A minibinder against a cation transporter dimerization domain

The surface covered by the binder is a stretch of β-strands and neighboring loops, with a mix of nonpolar and charged side chains, on a cation transporter dimerization domain-containing protein from Nitrososphaerota incertae sedis. The binder is a helical protein of 76 residues. All structures here are computed, and each verdict rests on a prediction for the interface, with no affinity measured.

Target sequence: MSQARKDVPKDSKIYEIASDVPGVMGVHNVSHYTSDQMHYVSLHVMVSREMNLEQAHKISEEIEQKIFATIPDINHVTIHLEPHIAIPTTLKSDYKKTDQKILEILKEYGEIKKIGNIVTLYFDDLLKIDIDCSFDKDLTIESVHDLTSQIEQKIRGQFKNSVITIHPEPF

Starting binder: NSLSEREEERLRQRIFYSLLDLSDRYRVARKRGVKPSEFRGIAEEVLERVFEGYPPGEVEKYREFFREAIERLLSQ

Folding the sequences together gives this model.
């Protein structure tokens, strides 16, 4: 009769360890799972937008080392580094103008069979835009990726400091 | 009295990622026909959990910011 594992770490411990590493500006999406008696952890870590490869390696290595040293039951750590997004000081008051420009751009792409919801968040100078678009259900994943990437680049060119994600759906 | 610089930084991080999560959840909810008023309960529960355990007077500007961000989200 196996006992329940009492030493499985809570997300808060992993957040604390990673957050304490110099250069870490945020942590999110901590997940745990066990496969074949191996305990896996993955997390997303926000770092400077100007980070280079050497800096990224050092930070990932330090986080990993501290997690292993503090929580020895963990067998594998996967760290996803992401550029930091600053906490907004103000919110923009006019999302409707942004939506109008986005719709104008989307309408130039005949491959889009339906434009769904557009959800916009503004954080400081960062504009986060998520868009649902329907495409021909028979398009390959490669074709859809190429289309969404092209459209995302077009929209990004119209909005300074923007992150654009098109969420494709079959029509 | 006041939050340490470290505690304040961690609160800002939690606020930001909670809002990103809410934004994605709201987009999906709208796609499924959920109205903004129906989503409000979820958003308010997230707000309360973000600020649970913090001294109210020390985080009021962050709570106000989070609430304003929720209202902006729901207006979309």
């Amino acid at each position: 009769m196996s006992q329940a594992r009492k030493d499985v770490p809570k997300d808060s411990k992993i957040y604390e360890i990673a957050s304490d590493v110099p250069g870490v500006m945020g942590v999110h999406n901590v997940s745990h799972y066990t496969s074949d008696q191996m305990h896996y952890v993955s997390l997303h870590v926000m770092v400077s937008r100007e980070m280079n490869l050497e800096q990224a390696h050092k930070i990932s290595e330090e986080i990993e080392q501290k997690i292993f040293a503090t929580i020895p039951d963990i067998n594998h750590v996967t760290i996803h580094l992401e550029p930091h997004i600053a906490i907004p000081t103000t919110l923009k008051s006019d999302y409707k103008k942004t939506d109008q420009k986005i719709l104008e751009i989307l309408k130039e792409y005949g491959e889009i069979k339906k434009i769904g919801n557009i959800v916009t968040l503004y954080f400081d100078d960062l504009l986060k835009i998520d868009i649902d678009c329907s495409f021909d259900k028979d398009l390959t994943i490669e074709s859809v990726h190429d289309l969404t990437s092209q459209i995302e680049q077009k929209i990004r060119g119209q909005f300074k400091n923007s992150v654009i994600t098109i969420h494709p759906e079959p029509f | 009295n006041s939050l340490s610089e470290r505690e304040e930084e961690r609160l800002r991080q939690r606020i930001f990622y909670s809002l990103l999560d809410l934004s994605d959840r709201y987009r999906v909810a709208r796609k499924r026909g959920v109205k903004p008023s129906e989503f409000r309960g979820i958003a308010e529960e997230v707000l309360e959990r973000v600020f649970e355990g913090y001294p109210p007077g020390e985080v009021e500007k962050y709570r106000e910011f989070f609430r304003e961000a929720i209202e902006r989200l729901l207006s979309q």

Each mutant is compared with the working design, the best binder so far. At first this is the starting binder, which the prediction cannot place reliably on the target.

D to N at position 24, in the binder's first helix, makes no appreciable difference to the prediction. The mutation removes a negative charge while keeping the side chain's size, and the binding mode remains uncertain. D24 stays.

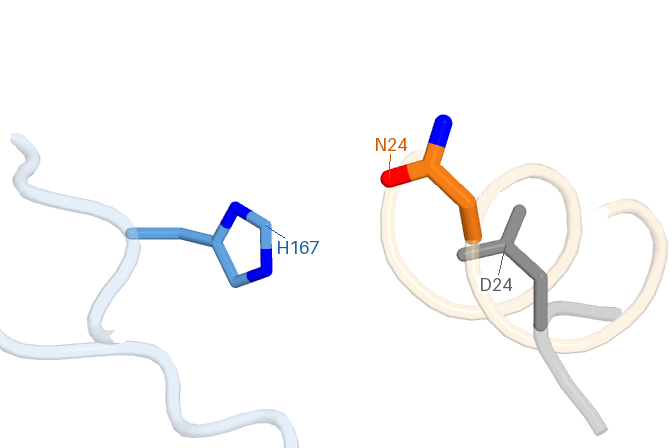
D to N at binder position 24 near target H167, with the old side chain gray, the new one orange and target residues blue. The close-ups each come from a single predicted structure, whose polar contacts are dashed; only those that persist from model to model count as bonds in the text.

Q to M at position 76, the binder's C-terminal residue, is computed to be unfavorable. A polar amide becomes a nonpolar chain, but neither version docks reliably, so contacts offer no explanation. Q76 is kept.

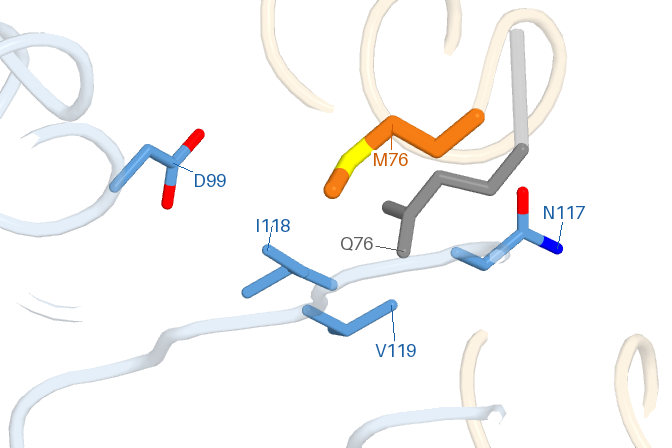
Q to M at position 76, with the old binder overlaid on the new pose, near target D99, N117, I118 and V119.

E to K at position 64 together with R to Q at position 72, both in the third helix, comes out ahead in the prediction. The binder now has a defined placement. Its Q72 lies against target Y95 and Y122 and hydrogen bonds to the backbone of target K92 and Y122, while its K64 makes no lasting contact. An amide suits exposed backbone because it can both donate and accept hydrogen bonds, though the effects of the two mutations cannot be separated. Both enter the working design.

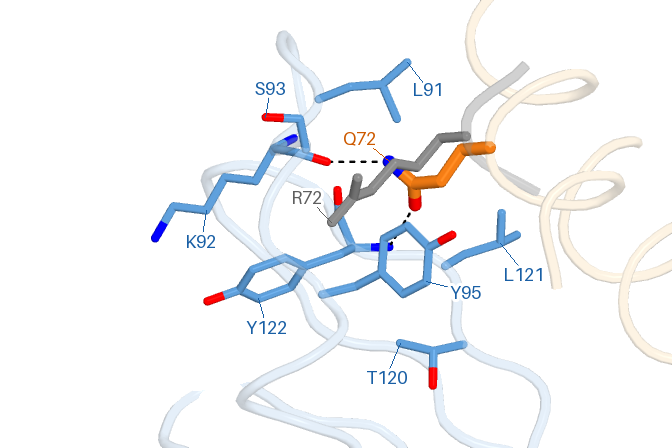
R to Q at position 72 beside target K92, Y95 and Y122.

R to E at position 67, in the third helix, is neutral in the prediction. Neither side chain holds a contact with the target, which probably explains why reversing the charge matters so little. R67 remains.

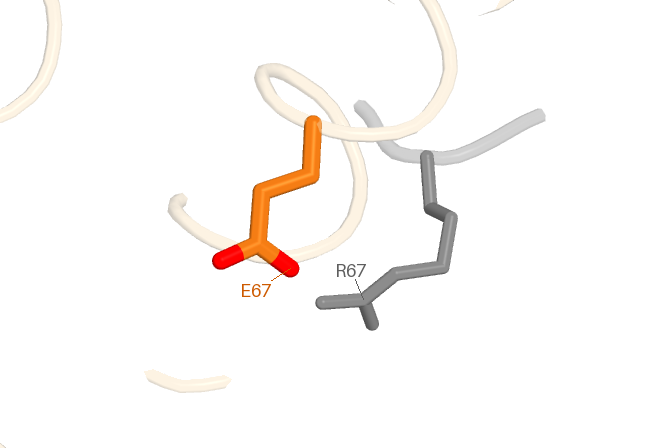
R to E at position 67, with no target residue close enough to draw.

With L to K at position 19, in the first helix, the modelled interaction gets much weaker. The leucine rests against target F123, whereas the lysine mutant has no dependable placement. A charged group is probably costly at this nonpolar contact, and L19 is retained.

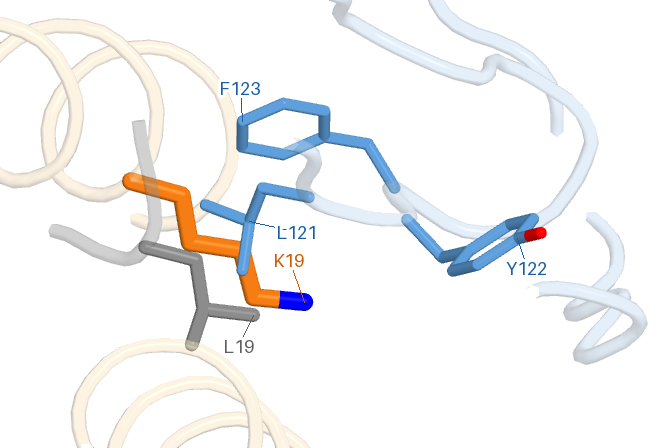
L to K at position 19 near target L121, Y122 and F123.

Y to L at position 17, also in the first helix, leaves the predicted interaction about level. The tyrosine touches target H28, M46 and I87. The leucine keeps the first two and trades I87 for G26 and V27, so an aromatic ring seems unnecessary here. The working design keeps Y17.

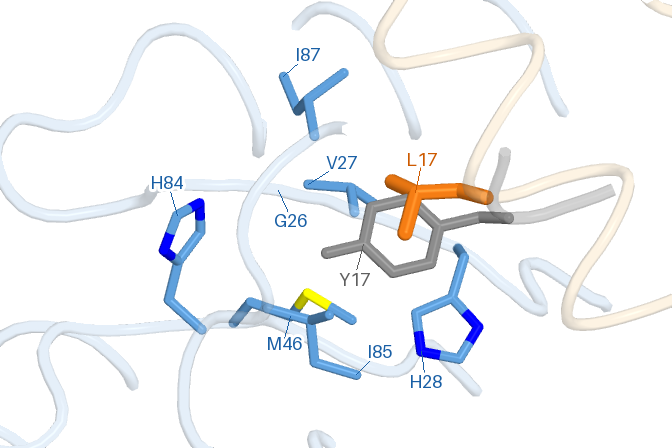
Y to L at position 17 among target G26, V27, H28, M46 and I87.

L to F at position 73, in the third helix, has little computed effect. The leucine only grazes target V119 and L121, and the larger ring settles against L121 without any evident gain. The mutation is not adopted.

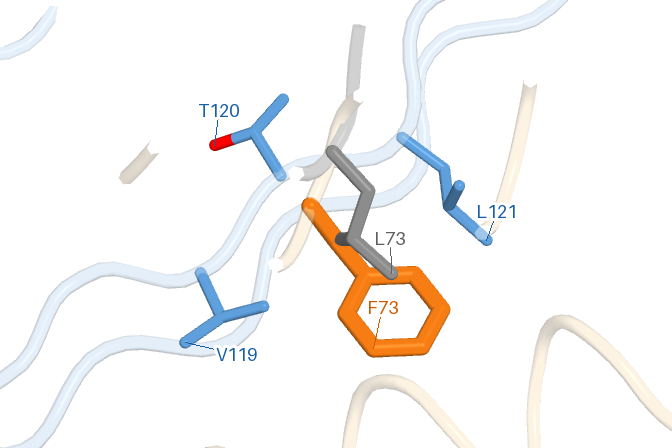
L to F at position 73 beside target V119, T120 and L121.

R to N at position 27 combined with Q to Y at position 72 falls far behind in the prediction. Binder R27, in the first helix, lies across target V119, D130, D132 and H167, with a salt bridge to D132 and a hydrogen bond to H167. Binder Q72 bonds to the target backbone. After the mutations, the binder can no longer be placed reliably. The shorter reach of asparagine, the bulk of tyrosine or both could be responsible, and both are discarded.

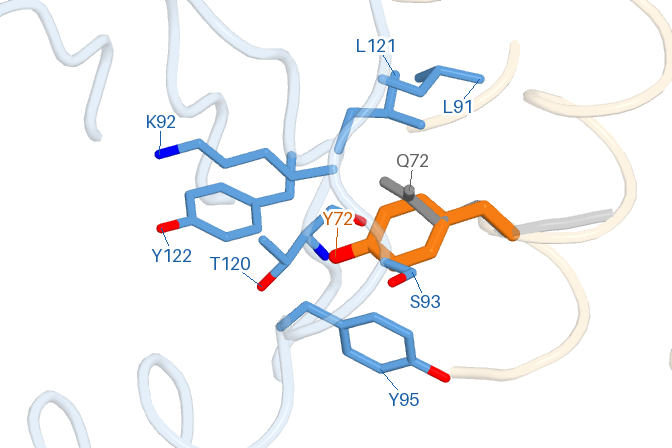
Q to Y at position 72, with the mutant overlaid on the earlier pose, near target K92, Y95 and Y122.

For L to H at position 19, S to R at position 23 and L to Y at position 73, the joint predicted effect is strongly negative. The original residues sit by target F123, by L121, and loosely by V119 and L121, respectively, while the mutant's placement is uncertain. Bulky polar groups may fit this nonpolar strip poorly, but no single mutation can be blamed. None is kept.

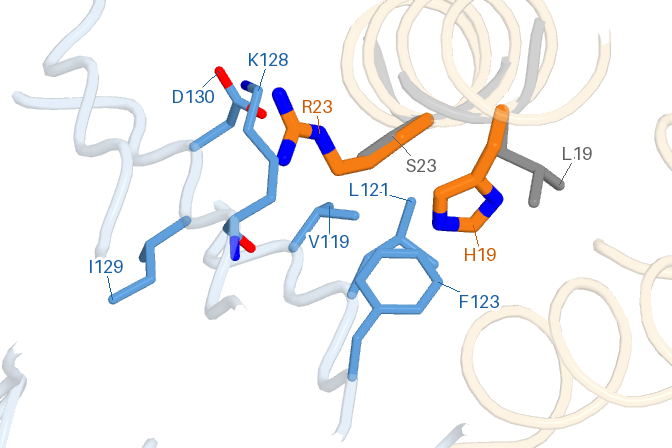
S to R at position 23 and L to H at position 19, overlaid on the earlier pose, near target V119, L121, F123 and D130.

F to K at position 16, S to V at position 23 and R to K at position 30, all in the first helix, are together computed to be favorable. The binder shifts on the target. Where its F16 touched target I85, I87, P88, F123 and L126, its K16 touches only F123. Where the serine met only target L121, the valine also reaches V119, K128 and D130. At position 30, a hydrogen bond to target N117 gives way to glancing contact with N117 and V119.

In the shifted pose, binder L19 meets target L121 and binder L20 meets F123, while binder Q13 and Y17 give up contacts. Valine plausibly covers the nonpolar strand surface better than serine, but the gain belongs to the set, and all three mutations are carried forward.

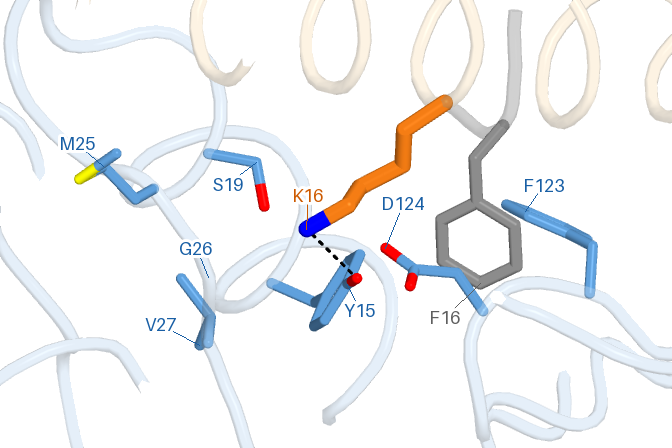
F to K at position 16, with target M25, G26, V27, F123 and D124 among the residues shown.

The modelled interaction gets stronger with L to F at position 20, in the first helix. The leucine touches target F123 and K128, and the ring adds L126, probably filling the space between these side chains more fully. The pose moves too, and binder Q76 exchanges a hydrogen bond to target T120 for contact with Y95. F20 joins the working design.

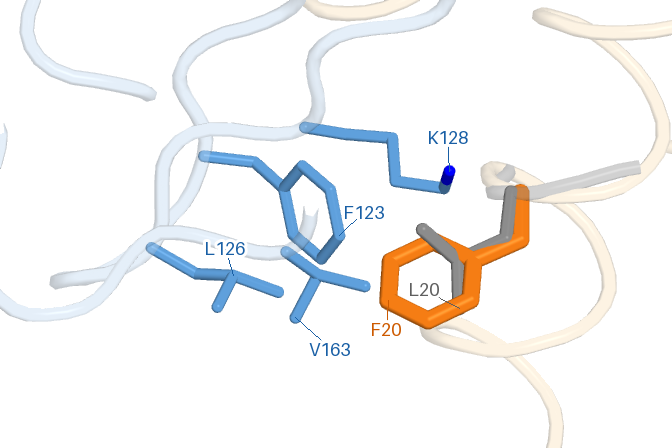
L to F at position 20, with the old binder overlaid on the new pose, near target F123, L126 and K128.

F to Y at position 65, in the third helix, has a positive predicted effect. The ring stays against target F123 and moves from I87 to P88, and the added hydroxyl allows a hydrogen bond to the backbone of target D124. Binder I15 also reaches target F123. Tyrosine may suit a site where nonpolar surface borders exposed backbone, and Y65 is adopted.

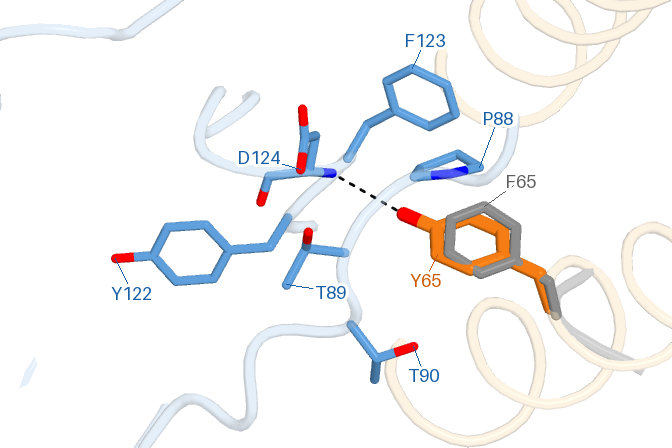
F to Y at position 65, with the old binder overlaid on the new pose, near target P88, F123 and D124.

R to L at position 27 comes out about even in the prediction. The leucine covers the same target residues as the arginine, plus N117, but loses the salt bridge to D132 and the hydrogen bond to H167. Elsewhere, binder D24 pairs with target K128, binder Y26 meets V119, and binder Y65 loses its bond to D124. The new contacts may offset the losses, so the positive charge appears dispensable. R27 stays.

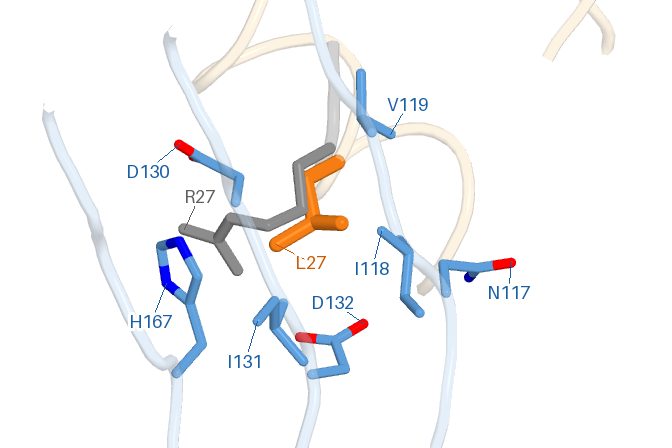
R to L at position 27 over target N117, V119, D130, D132 and H167.

F to L at position 20, restoring the earlier residue, is computed to be highly unfavorable. Contact with target L126 disappears and the binder shifts. Its Y65 and Q72 pick up contacts, but its R12 and I15 leave target F123 and its E5 leaves M25. This suggests that the ring helps seat the whole first helix, and F20 is retained.

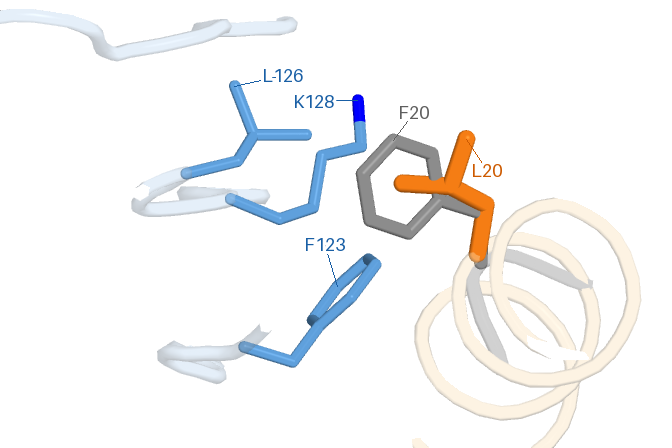
F to L at position 20, with the old binder overlaid on the new pose, near target F123, L126 and K128.

A to N at position 69, in the third helix, moves the binder ahead in the prediction. The alanine only brushes target L121, while the asparagine lies against both L91 and L121. Binder F20 gains target L121 and binder E68 gains L91, although binder Q72 leaves L121 and binder Y65 loses its bond to D124. With no hydrogen bond to the target seen for the asparagine, the benefit probably comes from filling space. N69 becomes part of the working design.

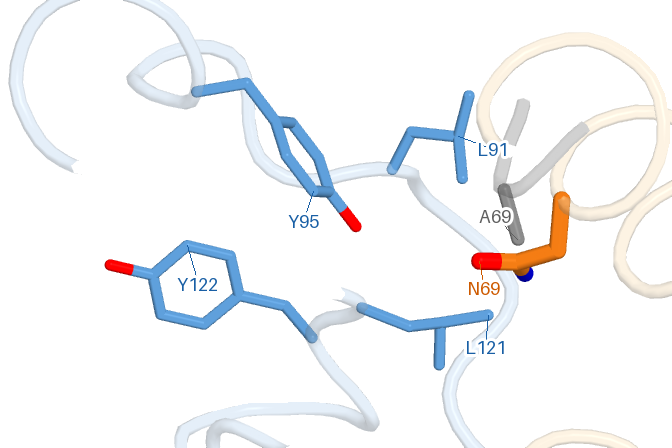
A to N at position 69 near target L91, Y95, L121 and Y122.

L to R at position 19 has a large negative effect in the prediction. The arginine keeps leucine's contact with target L121, adds F123 and forms a salt bridge with D124. However, the pose shifts, and despite new backbone bonds from the third helix, binder E5, E8 and E9 lose target M25, I87 and M46, respectively. As with lysine, a long charged side chain seems to disturb the fit. L19 stays.

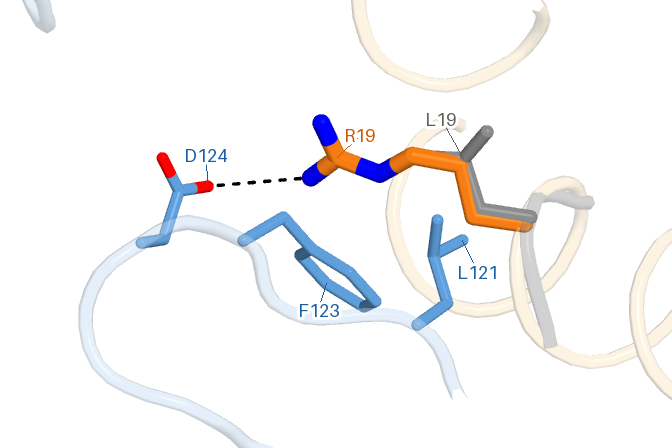
L to R at position 19, with the old binder overlaid on the new pose, near target L121, F123 and D124.

R to I at position 10, in the first helix, leaves the modelled interaction essentially unchanged. Neither residue engages the target consistently, and R10 is kept.

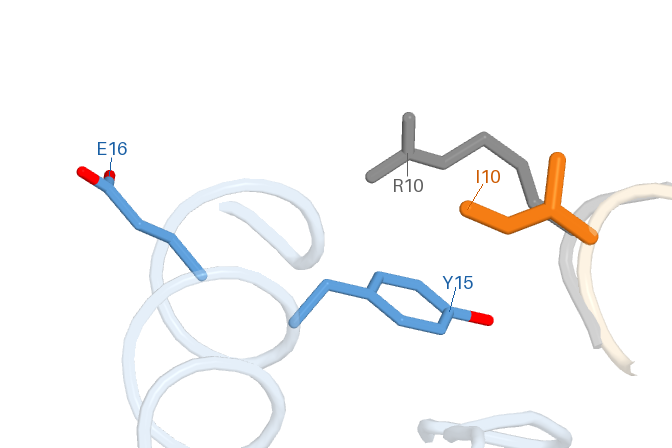
R to I at position 10 near target Y15 and E16.

The best design overall carries K16, F20, V23, K30, K64, Y65, N69 and Q72. It is far ahead of the starting binder in the prediction, and its interface is modelled with confidence.

Final binder: NSLSEREEERLRQRIKYSLFDLVDRYRVAKKRGVKPSEFRGIAEEVLERVFEGYPPGEVEKYRKYFRENIEQLLSQ

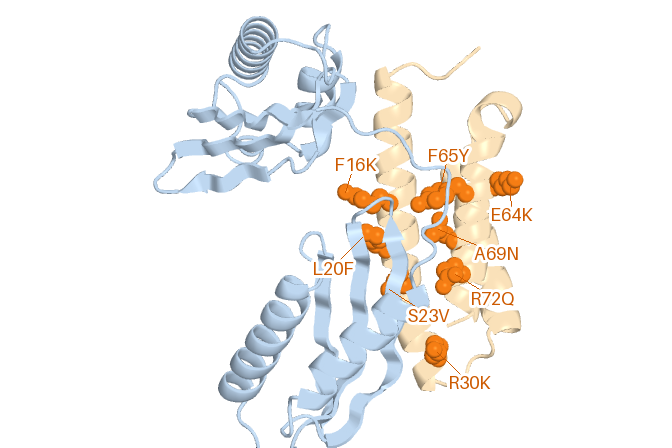
The final complex, with the target pale blue, the binder pale orange and side chains that differ from the start as orange spheres.

The predictions favor a binder that covers the target's V119, L121, F123 and L126 with nonpolar side chains from the first helix: leucine at position 19, phenylalanine rather than leucine at 20, and valine at 23, though the valine is tested only alongside other mutations. Earlier in that helix, binder L11, R12 and I15 lie against target I87. Further along, binder R27 and K31 pair with the acidic patch of target D130, D132 and E169, although leucine does about as well at 27.

From the third helix, the predictions favor tyrosine at 65, against target F123 and the loop from P88 to L91, and asparagine over alanine at 69, against target L91 and L121. Glutamine at 72, also never tested alone, sits by target Y95, and glutamine at 76 bonds to the backbone of target T120. Binder positions 10, 17, 67 and 73 tolerate the substitutions tried. The clearest things to avoid, by these predictions, are losing the ring at 20 and putting a positive charge at 19, even when it gains a salt bridge.